The target is a bacterial TfoX N-terminal domain-containing protein.

Target sequence: MTMSPNFREYLVDQLEPFGPVTAKRMFGGGGLFRDGTMFALIADDVLYLKADEQNQADFEDRGMGPFFYEKKDRKEPVKMSYWEVPPNVLEDPGELCQWAVRAWEAARRSGTGKKNKKKAGAAPGGAQ

Starting minibinder sequence: SLSKRERLELVTQREIKEGVAANMDYNDILYILLKQLGEEYSDKEIERTLKKYYKKEMKRRNQ

Structure prediction before any mutation:
Amino acid sequence: MTMSPNFREYLVDQLEPFGPVTAKRMFGGGGLFRDGTMFALIADDVLYLKADEQNQADFEDRGMGPFFYEKKDRKEPVKMSYWEVPPNVLEDPGELCQWAVRAWEAARRSGTGKKNKKKAGAAPGGAQ
Amino acid sequence: SLSKRERLELVTQREIKEGVAANMDYNDILYILLKQLGEEYSDKEIERTLKKYYKKEMKRRNQ
Repeated sequence: MTMSPNFREYLVDQLEPFGPVTAKRMFGGGGLFRDGTMFALIADDVLYLKADEQNQADFEDRGMGPFFYEKKDRKEPVKMSYWEVPPNVLEDPGELCQWAVRAWEAARRSGTGKKNKKKAGAAPGGAQ
Repeated sequence: SLSKRERLELVTQREIKEGVAANMDYNDILYILLKQLGEEYSDKEIERTLKKYYKKEMKRRNQ
């Protein structure tokens, strides 16, 4: 699992309009933070953005899925709440920043312990 | 030097405090702990310790 310096620099540059972003190495990969909030995971130079029931459909509509951590002696993978960014979004700074705002908002909702309990059937349940 | 048990508890508490402050959820912190500690501690030891101290930290933050 990696976060190359070139990929890190690319993401920080693309996300400049979103705000000041700090990249932090995390056990072979990385995390992206804004205002002390982790909104993104980087693994093997793939960017994943935080999602909850409010923005998860953006990823599902593009055929993207969550990051799963697999360990050889573990029967079940750890499903993370970070979802893979589609390539066309990654390549477009305006789109990437819009998706990053929604990811940051999802991370903020998680940290407050307040999850929306709307009964709309738009997003799949059971993220955790 | 710290005992094996003391290290597990200190690392777990540190990662929970830092992770919750960064709005990471339980599985995010579990991922970090499994990567950091998984060579030295069993998954069950890590998960039991995480569950104990995560509940404490979430209660503290809700005050």

All structures and binding outcomes described here are computed predictions, not measurements.

Q: What does S1M do at the binder's N-terminus?

A: Computed binding is essentially unchanged, so the starting design remains the running best. Neither serine nor methionine makes lasting contact with the target.

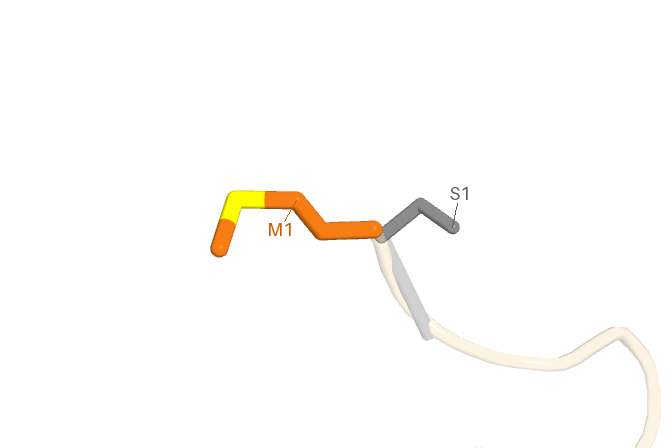
S1M, with the old side chain gray and the new one orange; target residues, blue in close-ups, are too distant to appear. These views use one predicted model apiece and draw its polar contacts as dashes; a bond that most other predictions lack is treated as absent in the text.

Q: How does E18L, in the binder's first helix, fare?

A: It is predicted to improve binding and is carried forward. Neither side chain steadily touches the target. Elsewhere, binder Asn23 gains a backbone hydrogen bond to target Lys50 while other hydrogen bonds come and go, so the contacts offer no clear explanation.

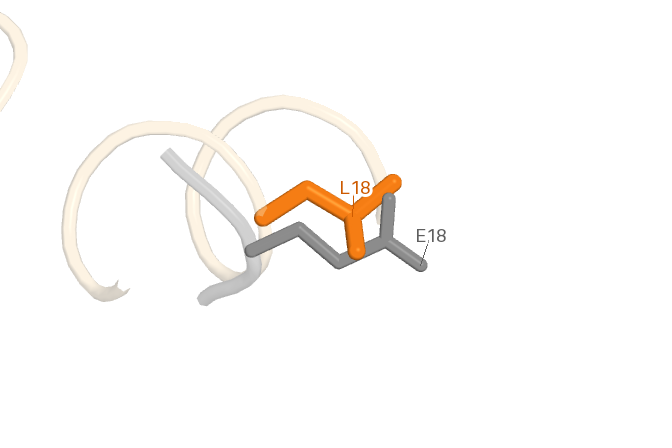
E18L, with no target residue near enough to draw.

Q: What happens with L10S/N23G/D25L/D28E?

A: Computed binding goes down sharply. Binder loop positions 23 and 25 lose their contacts, and the pose shifts. Binder Glu28 still reaches target Met80 and Ser81, but the salt bridges from both former aspartates to target Lys50 vanish. Stripping this polar network probably matters more than changing position 10, which is outside the interface.

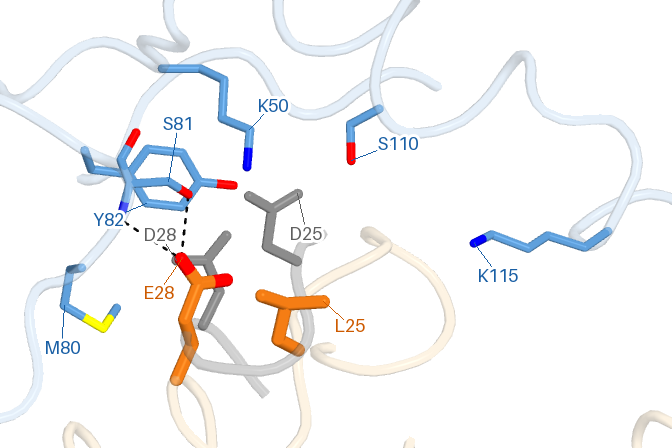
D28E and D25L near target Lys50, Met80, Ser81 and Tyr82.

Q: And A22W/M24E/D28Y/D43E?

A: The calculation strongly disfavors this variant and finds no reliable placement for it. The replaced residues had touched target Phe33 and Met38 and formed salt bridges with target Lys50, Lys71 and Arg74. Added bulk and altered charges could both contribute.

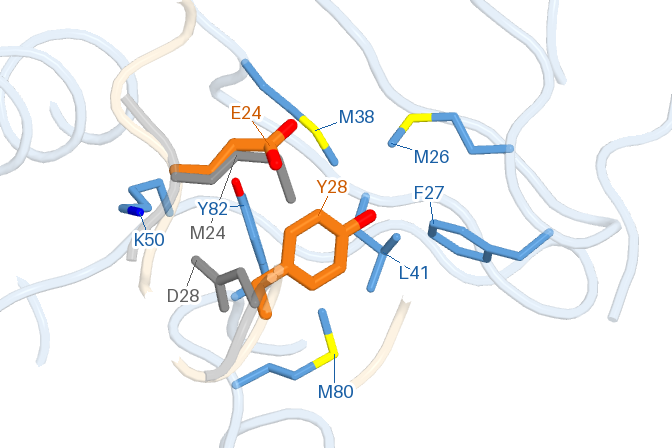
D28Y and M24E, laid onto the earlier pose, near target Met38, Lys50 and Tyr82.

Q: What does N23L do in the loop after the first helix?

A: It is predicted to impair binding. Binder Asn23 hydrogen-bonds to target Thr37 and the backbone of target Ala107. Leucine still rests against Thr37, but its side chain cannot form those bonds, which likely explains the loss.

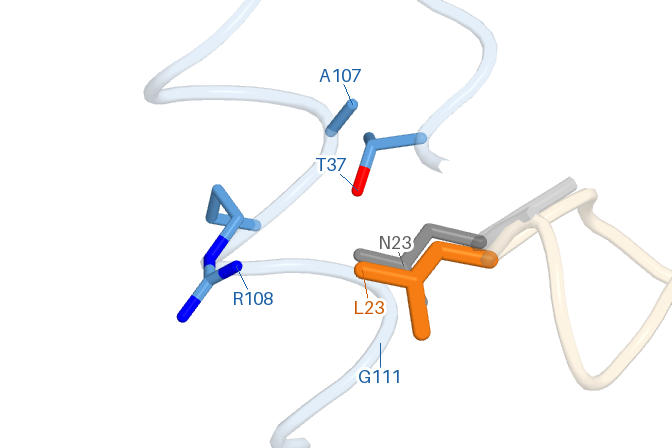
N23L beside target Thr37, Ala107, Arg108 and Gly111.

Q: How does E15N/A22G/D25P/I32L compare?

A: The calculation favors it, making it the running best. In the second helix, binder Ile32 had touched target Met26; in the shifted pose, Leu32 nestles among target Phe27, Leu41, Phe67 and Met80. Binder Asn15 newly engages the side chain and backbone of target Phe27, while Gly22 leaves target Phe33 but keeps the backbone hydrogen bond with target Met38. Binder Pro25 gives up the aspartate's salt bridges. Better hydrophobic packing may outweigh that loss, although no single substitution can be credited.

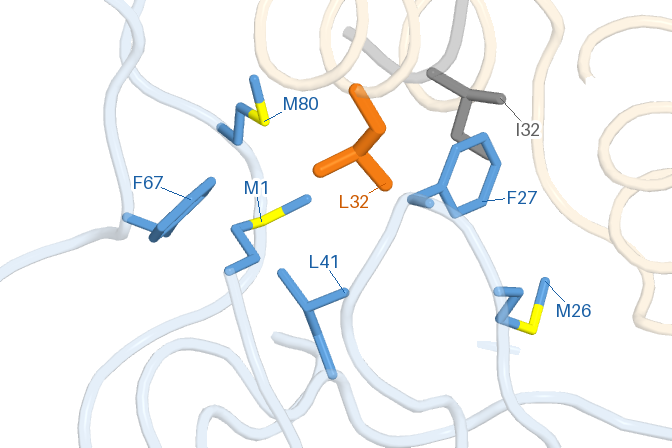
I32L among target Met26, Phe27, Leu41, Phe67 and Met80.

Q: What follows from G19T, in the first helix?

A: Predicted binding falls steeply. Binder Gly19 only grazes target Met26, whereas threonine presses on target Phe27, and binder Asp28 loses its salt bridge to target Lys50. The helix may lie too close to the target here to accommodate a branched side chain.

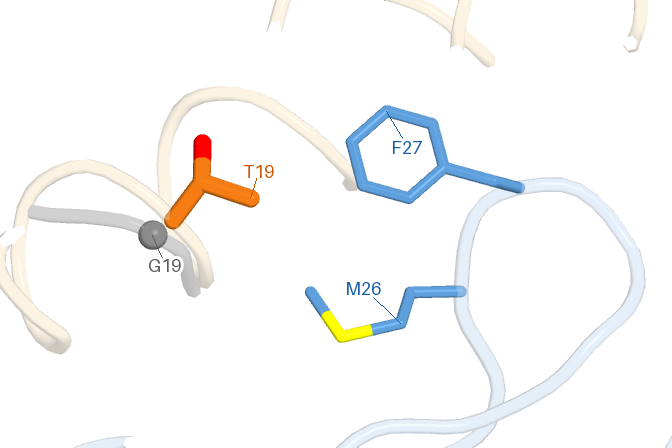
G19T beside target Met26 and Phe27.

Q: What about G22A/M24Q/L32F/R60K?

A: This variant is computed to be very unfavorable. Binder Ala22 lacks the backbone bond to target Met38, Phe32 misses target Phe67, and Gln24 sets a polar amide against target Phe27 and Met38. Any of these might drive the accompanying shift in pose; position 60 makes no lasting contact.

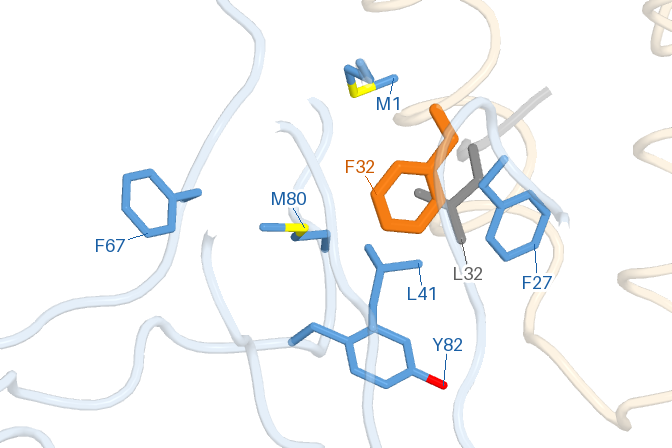
L32F among target Phe27, Leu41, Phe67 and Met80.

Q: How does L32W do alone?

A: Computed binding goes down. Tryptophan keeps the leucine's hydrophobic partners and adds target Tyr82, so lost contacts are not the explanation. Leucine's smaller shape may simply fit better.

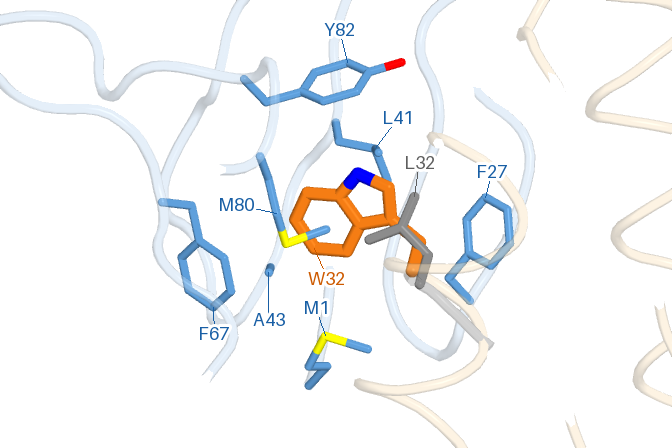
L32W among target Phe27, Leu41, Phe67, Met80 and Tyr82.

Q: What is the effect of L18K/L32E/L34E/D43N?

A: It is heavily disfavored by the calculation, and no dependable pose emerges. Charges replace binder leucines that lay against target Met26, the Phe27 patch and Tyr69, and Asn43 cannot keep the salt bridge to target Lys71. Burying charge against nonpolar surfaces is a plausible cost.

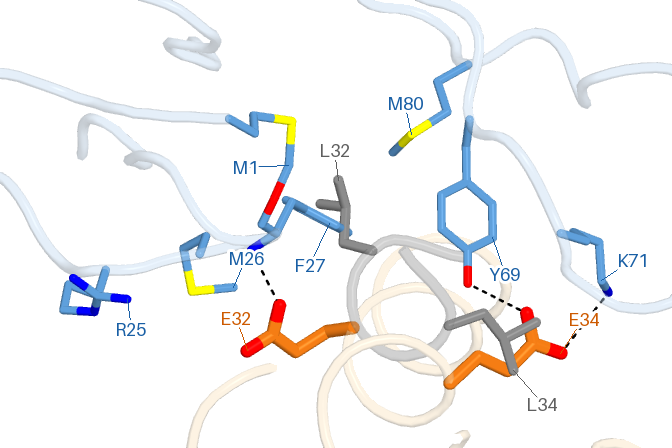
L32E and L34E with target Phe27, Tyr69, Lys71 and Met80.

Q: Where does N15Q/G22S/P25D/L32F lead?

A: The combination is predicted to impair binding. Binder Asp25 regains its salt bridge with target Lys50, and Ser22 touches target Phe33. However, the pose moves, with Gln15 releasing target Phe27 and Phe32 exchanging target Phe67 for Met26 and Met38. The restored charge pair apparently does not compensate.

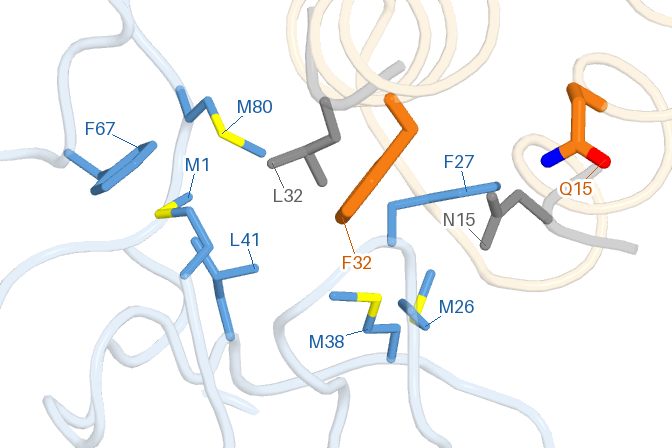
L32F and N15Q near target Met26, Phe27, Met38 and Phe67.

Q: What comes of Y31F/L32K/L33F/D43N?

A: Computed binding drops markedly, leaving no trustworthy pose. Binder positions 31 to 33 had covered a surface including target Phe27, Val78 and Met80, and Asp43 had paired with target Lys71. Lysine in the hydrophobic site of Leu32 is a likely culprit, though it is not tested alone.

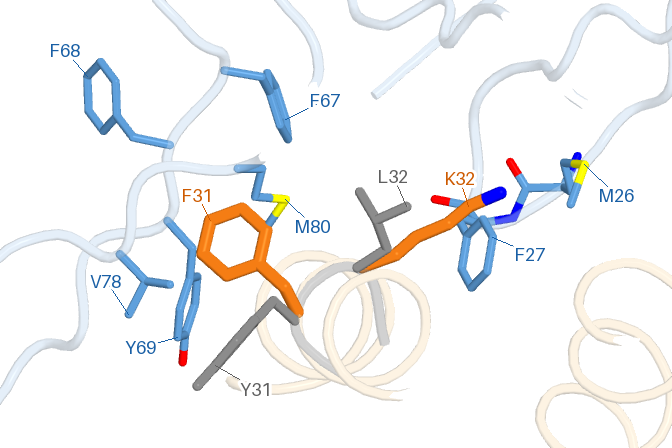
L32K and Y31F, laid onto the earlier pose, near target Phe27, Phe67, Val78 and Met80.

Q: How does L18F fare?

A: It is computed to be unfavorable. The ring keeps the leucine's contact with target Met26 and reaches target Lys24, but binder Asn23 loses its bond to target Ala107 and Asp28 its packing against target Tyr82. The extra bulk may disturb the fit elsewhere.

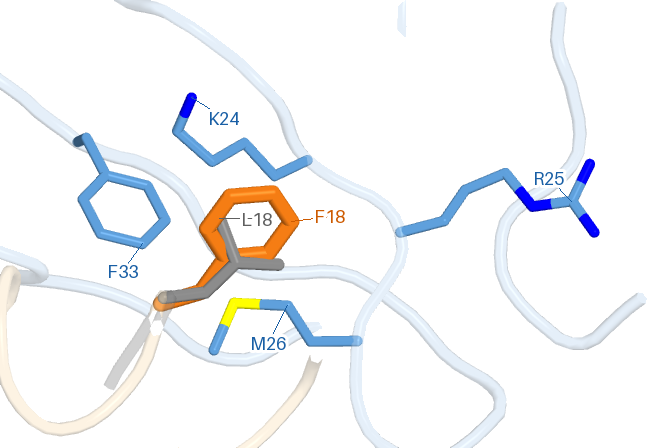
L18F beside target Lys24, Arg25, Met26 and Phe33.

Q: And N15Q/L18N/P25D/E57Y?

A: Predicted binding is greatly impaired. Binder Gln15 merely brushes target Phe27 and Asn18 leaves target Met26, while Asp25 pairs with target Lys50 and position 57 stays out of contact. The pose shifts, and a looser first helix seems the likeliest cost.

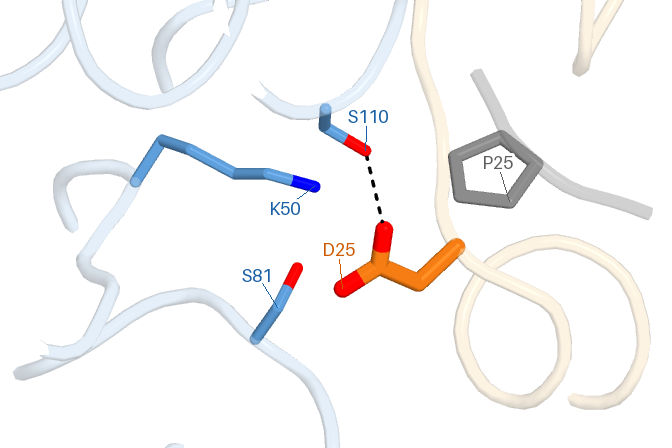
P25D near target Lys50, Ser81 and Ser110.

Q: What does Q13E/I16V/Y31F/L50F do?

A: Computed binding goes up, and this variant becomes the running best. Binder Phe31 lies against target Val78 and Met80 just as tyrosine did, and the other positions make no steady contact. Shedding a hydroxyl may suit that nonpolar surface, but the contacts do not explain the gain.

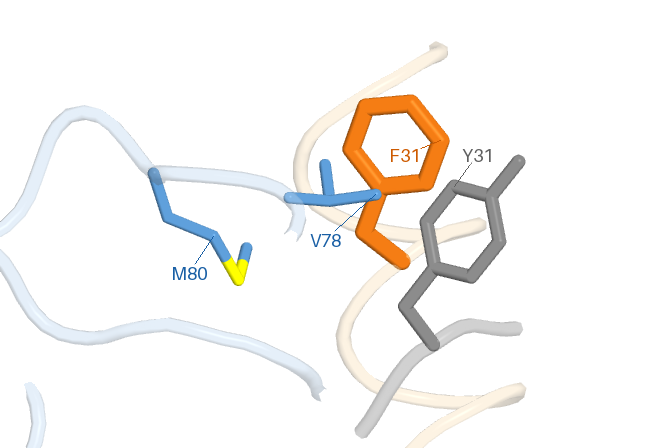
Y31F against target Val78 and Met80.

Q: How does N15Q/G22S/M24Q/K51R compare?

A: The calculation strongly disfavors it. Binder Gln15 loses the hydrogen bond to the target's Phe27 backbone, and Gln24 loses the methionine's packing on that residue. Binder Ser22 adds contact with target Phe33, while Arg51 stays clear. A weaker hold around Phe27 may underlie the altered pose.

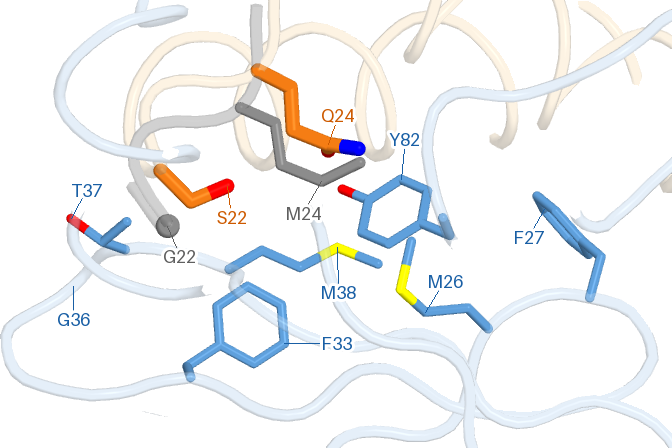
M24Q and G22S near target Phe27, Phe33 and Met38.

Q: What happens with N23M/F31M/L32Y/Y54D?

A: It is computed to be highly unfavorable. Binder Met23 loses the hydrogen bond to target Thr112, and Asp54 loses a glancing contact with target Gly113. Binder Met31 and Tyr32 retain their partners, with Tyr32 also reaching target Tyr82, whose hydrogen bond to binder Asp28 disappears as the pose shifts. Crowding at position 32 may contribute.

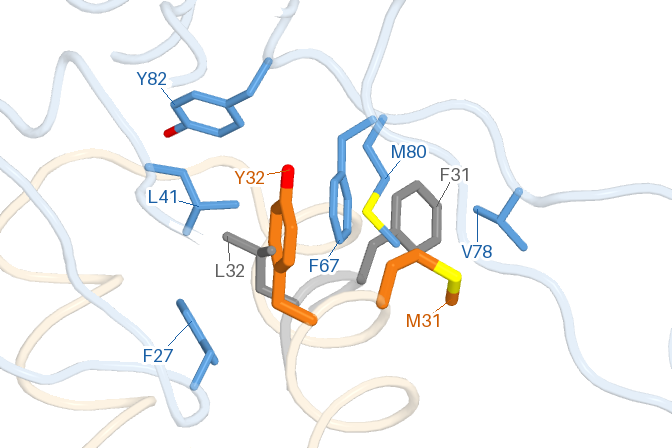
L32Y and F31M among target Phe27, Val78, Met80 and Tyr82.

Q: What about G22N/F31S/L32A/L34D?

A: Computed binding goes far down. Binder Ser31 scarcely reaches target Met80, Ala32 retains only target Phe27, and Asn22 loses the backbone bond to target Met38. Binder Asp34 gains a salt bridge with target Lys71, probably too little to replace the lost hydrophobic packing.

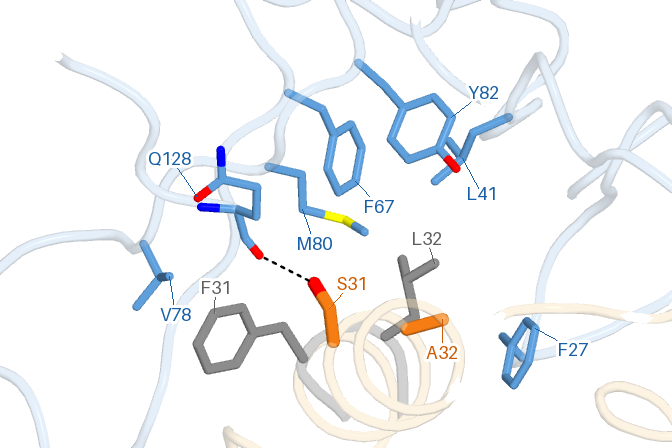
L32A and F31S near target Phe27, Leu41, Val78 and Met80.

Q: What results from L18F/N23Q/D28H/K35Q?

A: The variant is predicted to impair binding severely. Binder His28 stays against target Ser81 and Tyr82 but loses the salt bridge to target Lys50. Binder Gln23 hydrogen-bonds to target Thr37 instead of Thr112, Phe18 adds target Lys24, and Gln35 keeps the lysine's contacts. The missing charge pair may compound L18F, which is disfavored alone.

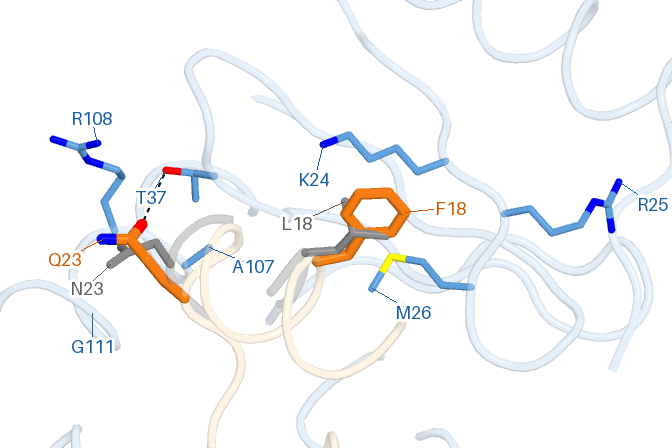
N23Q and L18F near target Lys24, Met26, Thr37 and Gly111.

The overall best design carries Q13E/E15N/I16V/E18L/A22G/D25P/Y31F/I32L/L50F. Its interface is confidently modelled, and it is predicted to bind far better than the start.

Final sequence: SLSKRERLELVTERNVKLGVAGNMPYNDILFLLLKQLGEEYSDKEIERTFKKYYKKEMKRRNQ

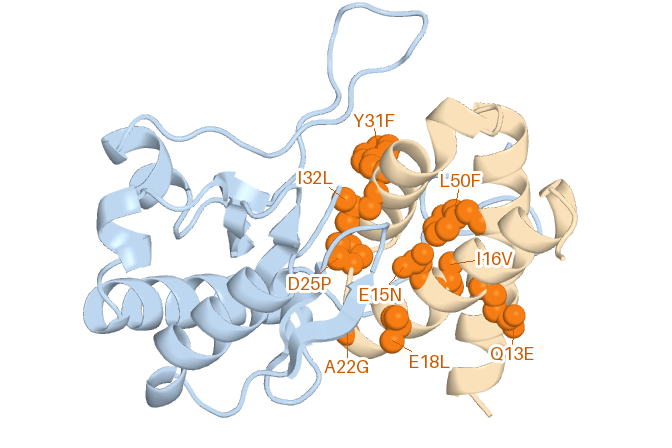
The final complex, with the target pale blue, the binder pale orange and side chains that differ from the start as orange spheres.

The predictions favor a binder that covers the target's hydrophobic patch of Phe27, Leu41, Phe67 and Met80. Leucine suits binder position 32, supported by nonpolar Met24, Ile29, Phe31, Leu33 and Leu34. On the first helix, they favor Asn15 for bonding to the target's Phe27 backbone, Leu18 against target Met26, and glycine at 19 and 22, where the helix passes close to the target. Binder Asn23 supplies a hydrogen bond, and Asp28 ties into target Lys50, Ser81 and Tyr82, whereas a salt bridge from position 25 appears dispensable.

Single substitutions argue against threonine at binder position 19, leucine at 23, phenylalanine at 18 and tryptophan at 32. Combined variants suggest, less directly, avoiding charged, tiny or other aromatic residues at 32, polar residues at 24, and replacement of Asp28.